Side-chain changes in a minibinder designed against an MmcQ/YjbR family protein

The target is an MmcQ/YjbR family DNA-binding protein from Brevibacterium, or possibly one domain of it: MDRDAVLAFVADEFSIEPDFSWMHHPDYAVLRHADTGKWFALVMDVPAEKLGLAGDAVHEVMNIKVDPDELDALLDGGGVLPAYHMHKGSWASVLLGDAEDALDAAEVQRLIRASFALTPGW

The starting design is a 79-residue minibinder: MRTPKEVMEEISEELWEFVKENFGEDLKEAKTVEELFDIVQMGLTILVSGEYGFKPKDPEFQRAVEKLALKILREKILQ

Folding the sequences together gives this model.
Amino acid sequence: MDRDAVLAFVADEFSIEPDFSWMHHPDYAVLRHADTGKWFALVMDVPAEKLGLAGDAVHEVMNIKVDPDELDALLDGGGVLPAYHMHKGSWASVLLGDAEDALDAAEVQRLIRASFALTPGW
Amino acid sequence: MRTPKEVMEEISEELWEFVKENFGEDLKEAKTVEELFDIVQMGLTILVSGEYGFKPKDPEFQRAVEKLALKILREKILQ
Repeated sequence: MDRDAVLAFVADEFSIEPDFSWMHHPDYAVLRHADTGKWFALVMDVPAEKLGLAGDAVHEVMNIKVDPDELDALLDGGGVLPAYHMHKGSWASVLLGDAEDALDAAEVQRLIRASFALTPGW
Repeated sequence: MRTPKEVMEEISEELWEFVKENFGEDLKEAKTVEELFDIVQMGLTILVSGEYGFKPKDPEFQRAVEKLALKILREKILQ
């Protein structure tokens, strides 16, 4: 799944539109519960070096909240990195698009649903 | 019901620790005071908006972020 597919999935599944009003990062898309405003995902473009990856690529990345008990397994499995610009104990960064280790769409969708449940609106 | 100012005052030490932990490399790479200010504001916004739900474009929230970011810049970074 790429960034556009993630945003389409969230719109279809949760009826939530992304918030693009990030002043210094117009590409950042915040996905938030409509009632509380709490975030369940952040989609951004991140240079490889900021993720500790080789090369000059800019990666599509999705931050999602994770069950702490699942985090170590996710980090071991590939396609998931320690959270960029979020609490590393409760968030993780998921590589999107055509990254070599990118998770399949079903797993990305599972992680989005899990994050939504961990950050309830109420 | 708590305002952005009230929340940020209550957790101001936790906010600075978050900025140091998660944006420390960005702060070291910054070349101007404006860049430092922008980085601190981003870190404050991410934690507070993410956990408390204040919207980044809400003027009241933006003012609270700017005020605390200036205080952090003067007291913790530029001294």

The site consists mostly of target loops and is rich in tryptophan and histidine. In the starting design, binder helix 1 lies against target H85, M86 and H87 and reaches K50. Binder helix 2 meets target W22, H25, W39, M86 and H87, and the loop after it passes target S21 and W22. All structures and binding effects described here are computed, not measured. Mutations are always in the binder, and each variant is built on and compared with the current lead, initially the starting design.

F23->Q is predicted to be detrimental to binding. In helix 1, F23 rests against target H85, whereas the glutamine variant has no reliable modelled pose. A flexible, polar amide is probably a poor substitute for a flat ring beside the histidine.

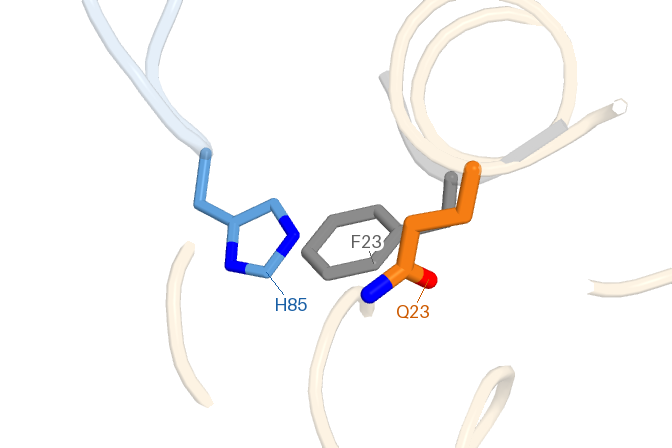
F23->Q near target H85, with the variant laid onto the earlier design's pose, the old side chain in gray, the new one in orange and target residues in blue. In every panel, a dashed line is a polar contact in that particular model; the description keeps to bonds found in a majority of the models.

With F18->L, the binder is expected to hold the target less firmly. F18, also in helix 1, packs against target M86 and H87, and with leucine there the binder cannot be placed with confidence. Leucine is hydrophobic too, so the loss suggests that the ring's size or flat shape matters.

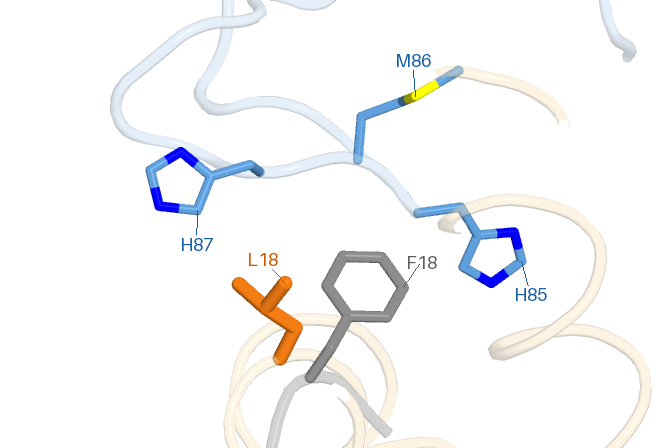
F18->L beside target H85, M86 and H87.

The E29->T variant is predicted to bind no differently. E29 in helix 1 forms a salt bridge with target K50, while the short, neutral threonine makes no lasting contact. The bridge appears dispensable, perhaps because binder D26 also pairs with K50. The starting design remains the current lead.

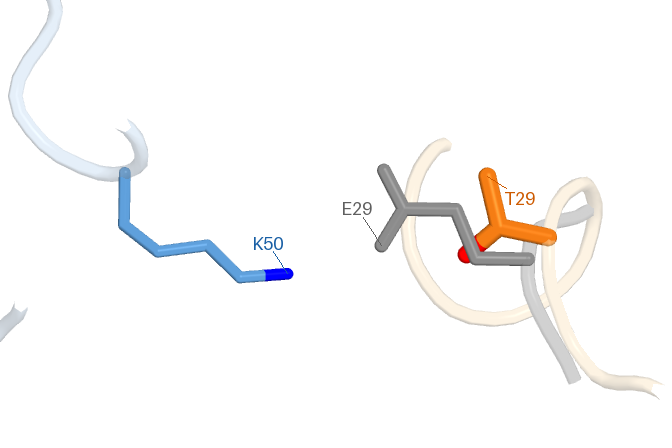
E29->T near target K50.

Carrying F18->I, the binder is expected to attach less firmly. The phenyl contact with target M86 and H87 again gives way to an uncertain pose. Isoleucine branches closer to the backbone than leucine, but neither offers an aromatic face, which may be what this patch needs.

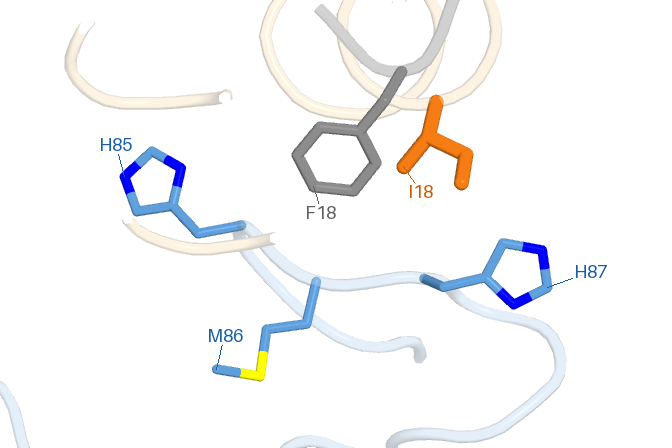
F18->I beside target H85, M86 and H87.

As a result of K55->P, predicted affinity increases greatly. Position 55 lies in the loop after helix 2 and only grazes target R32, whether as lysine or proline. Elsewhere, binder M42 gains packing against target W22. The local contacts do not explain so large a gain, although proline may stiffen the loop in a useful shape, and it removes a positive charge near an arginine. This variant becomes the current lead.

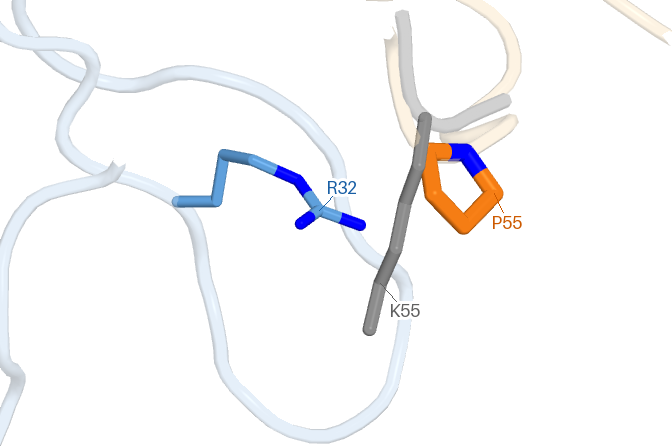
K55->P near target R32.

Relative to that lead, F18->Y is likely to be strongly detrimental to binding. Tyrosine keeps the packing against target M86 and H87 and adds a hydrogen bond to the H85 backbone, so the contacts alone do not account for the drop. One possibility is that accommodating the hydroxyl costs more, in shed water or strained geometry, than the bond repays.

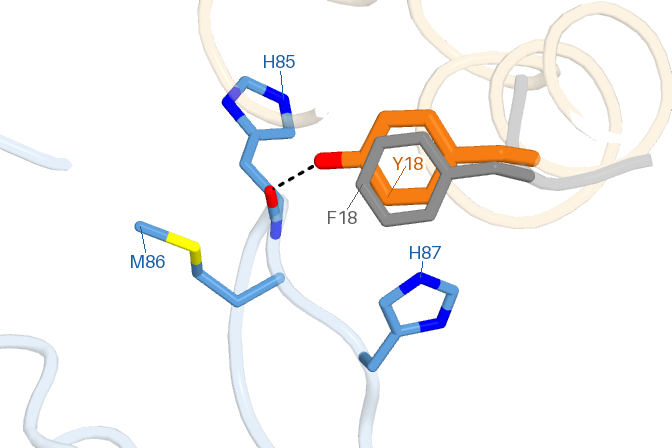
F18->Y with target H85, M86 and H87.

With G50->S, the binder is predicted to hold the target more firmly. G50 in helix 2 makes a backbone-to-backbone hydrogen bond with target W39. Serine preserves it and adds packing against the same tryptophan, while binder E51 gains a salt bridge to target K65. The small side chain seems to fill spare room without disturbing the backbone pairing. The current lead now carries K55->P + G50->S.

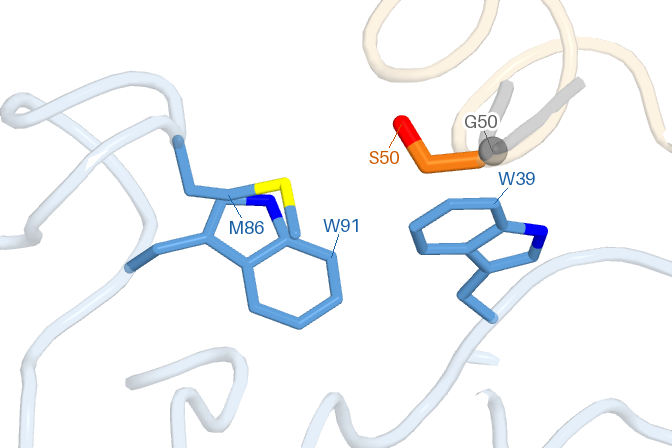
G50->S with target W39, M86 and W91.

When F18->Y is made on this new background, the modelled interface binds worse. Tyrosine again hydrogen-bonds to the backbone of target H85 and packs on M86, but the H87 contact is gone. The polar bond may be holding the ring in a less favorable position.

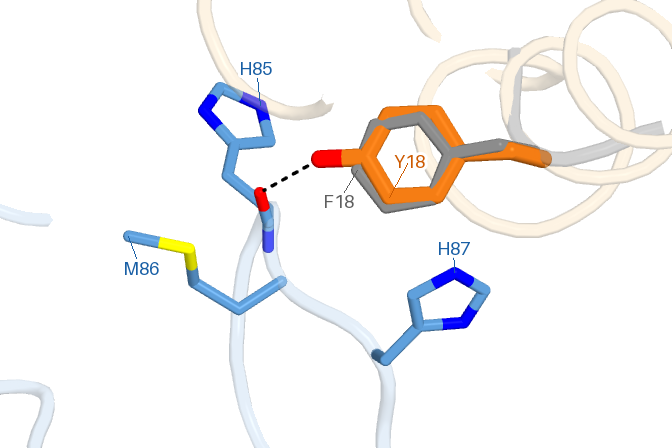
F18->Y on the S50 background, with target H85, M86 and H87.

Carrying I46->W, the binder is expected to attach less firmly. I46 in helix 2 sits among target W22, W39 and M86. Tryptophan keeps these partners, adds target Y28, L42, M44 and H85, and hydrogen-bonds to the H85 backbone. Binder N22 and P56 also pick up packing, on target H85 and W22 respectively. However, binder E51 loses its salt bridge to target K65, and binder K57 loses a hydrogen bond to the backbone of target F20. The bulky ring plausibly shifts the binder enough to outweigh its extra contacts.

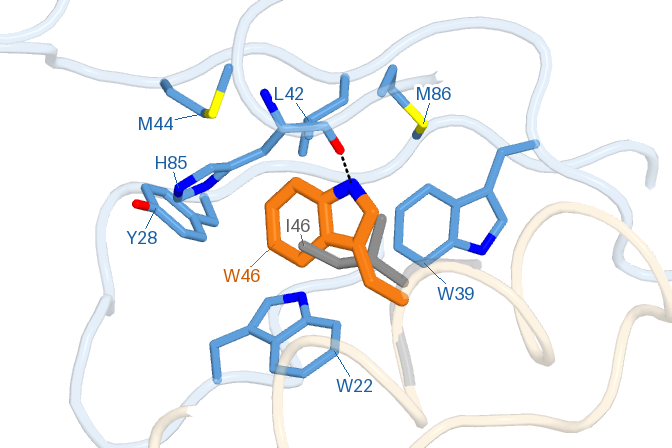
I46->W among target W22, Y28, W39, L42, M44, H85 and M86.

After N22->D, predicted affinity holds about steady. The hydrogen bond from N22 in helix 1 to target K88 becomes a salt bridge, while binder I46 loses contact with target M86. These changes may offset each other, or the charge may add little over the existing bond. The current lead keeps asparagine.

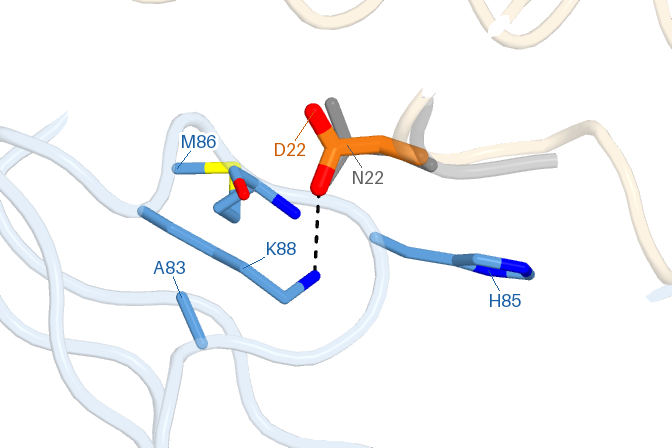
N22->D with target A83, H85, M86 and K88.

T45->V is likely to be neutral for binding. Both residues pack from helix 2 against target W22, and in the variant binder D38 also touches target H24. Valine has nearly the shape of threonine, so shape appears to matter more here than the hydroxyl. The mutation is not carried forward.

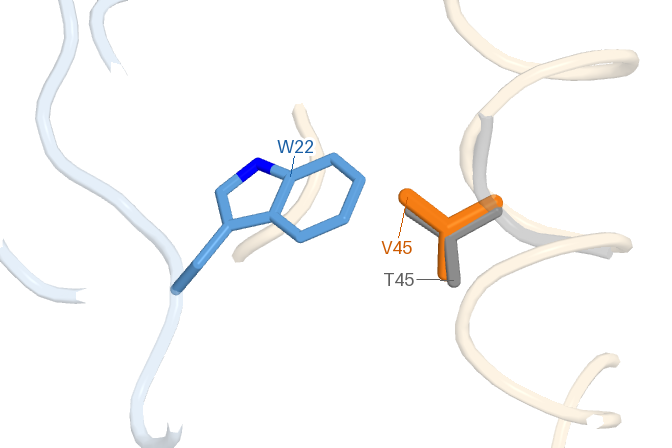
T45->V against target W22.

With N22->P, the binder is predicted to hold the target less firmly. Proline gives up the hydrogen bond to target K88 and instead packs against H85, M86 and H87. Binder M42 trades target W22 for H85, binder F18 loses target M86, and binder K57 loses its bond to the backbone of target F20. Unlike asparagine and aspartate, proline cannot pair with the lysine, and it may also distort helix 1.

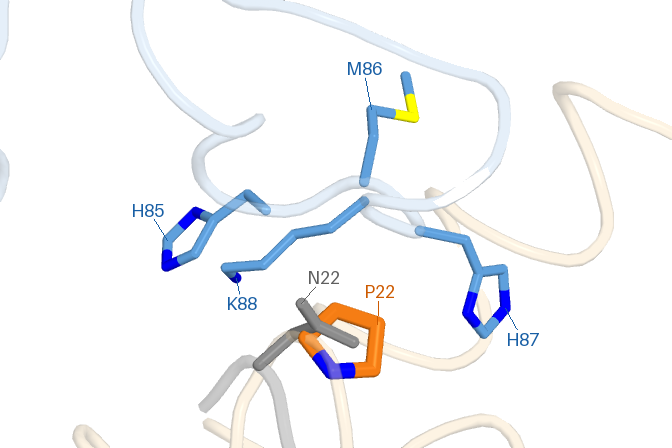
N22->P with target H85, M86, H87 and K88.

For the P56->L variant, the modelled interface binds better. In the binder loop, P56 touches target S21, whereas leucine reaches W22, V30 and W39. Binder M42 also gains contact with target H85. The longer nonpolar side chain suits this hydrophobic patch, apparently enough to offset the loss of the bond from binder K57 to the backbone of target F20. P56->L joins the current lead.

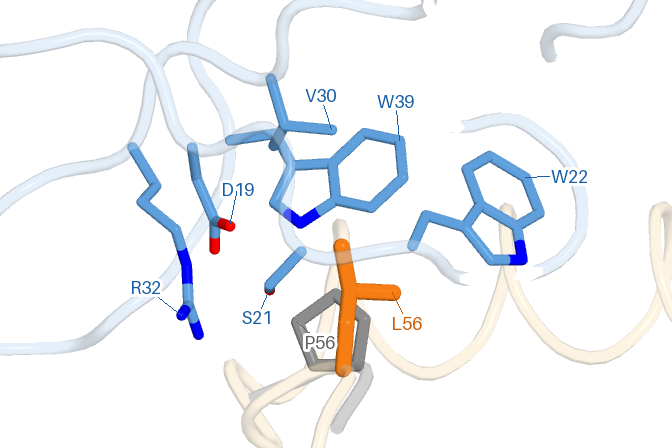
P56->L with target D19, S21, W22, V30, R32 and W39.

Carrying M1->G, the binder is expected to attach more firmly. Neither residue at this N-terminal position keeps any contact with the target, so the interface offers no explanation. The mutation is retained in the current lead.

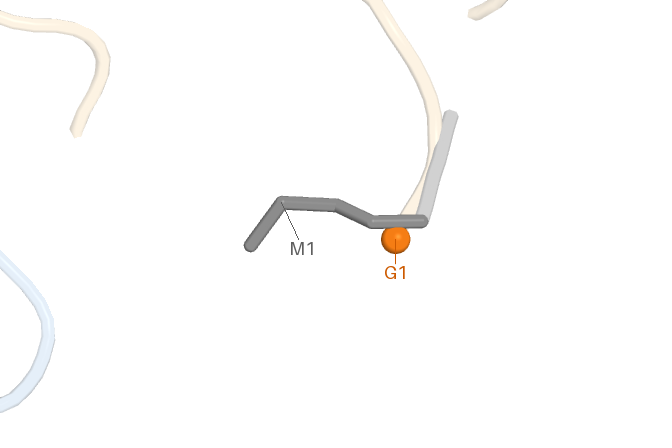
M1->G, with no target residue close enough to be drawn.

Following R2->K, predicted affinity is essentially unchanged. The swap preserves a positive charge in the N-terminal loop, where neither side chain steadily engages the target. The current lead keeps arginine.

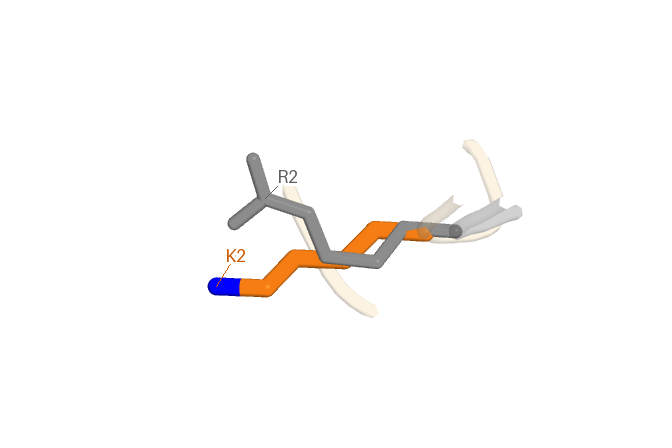
R2->K, with no target residue near enough to appear.

On the lead that includes L56 and G1, F18->Y is likely to be detrimental to binding. Tyrosine forms the hydrogen bond to the backbone of target H85 but packs on neither M86 nor H87, both of which phenylalanine contacts. Here too, the polar bond seems a poor exchange for the fit of the plain ring.

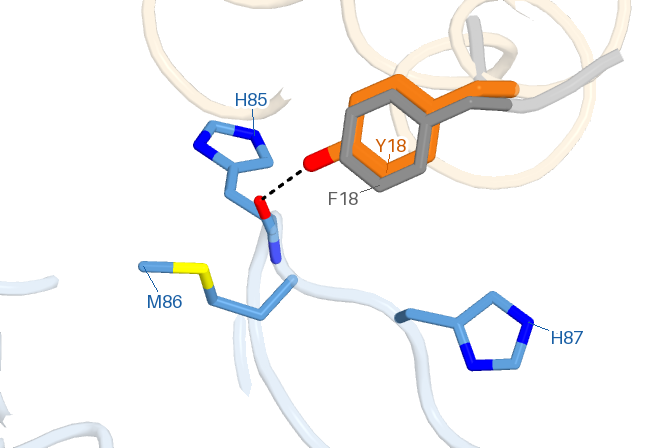
F18->Y on the L56 and G1 background, with target H85, M86 and H87.

The best design overall carries K55->P + G50->S + P56->L + M1->G. It is predicted to bind far better than the starting design, and its interface is modelled with confidence.

Its sequence is: GRTPKEVMEEISEELWEFVKENFGEDLKEAKTVEELFDIVQMGLTILVSSEYGFPLKDPEFQRAVEKLALKILREKILQ

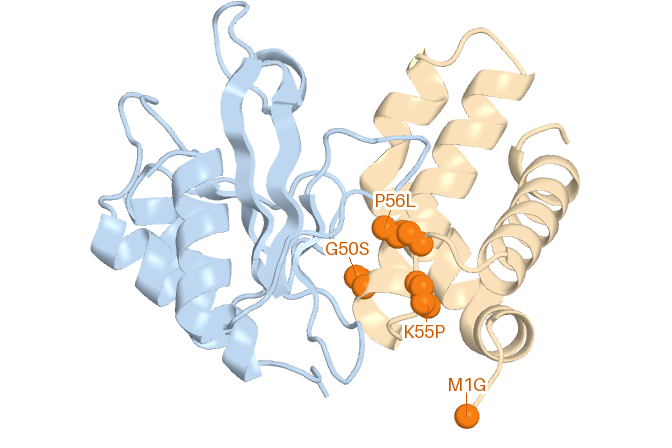
The whole final complex, with the target in pale blue, the binder in pale orange and side chains that differ from the start as orange spheres.

Against this target, the predictions favor phenylalanine at binder positions 18 and 23, facing the H85 to H87 loop. Leucine, isoleucine and tyrosine at 18 and glutamine at 23 are all disfavored. Around target W22 and W39, they favor moderately sized nonpolar side chains, namely I46 and L56, together with a small serine at 50 and either threonine or valine at 45. Proline at 55 gives the largest predicted gain despite hardly touching the target, and glycine at 1 is favored for reasons that remain unclear.

Among the polar contacts, binder position 22 accepts asparagine or aspartate opposite target K88, and the salt bridge from binder E29 appears optional. Binder M42, D26 and E51 also engage the target, as do S49 at target W39 and the G53 and F54 backbones at target R32, but their importance is untested. The predictions argue against proline at 22 and tryptophan at 46, and against assuming that an extra hydrogen bond or a larger contact patch makes a better interface.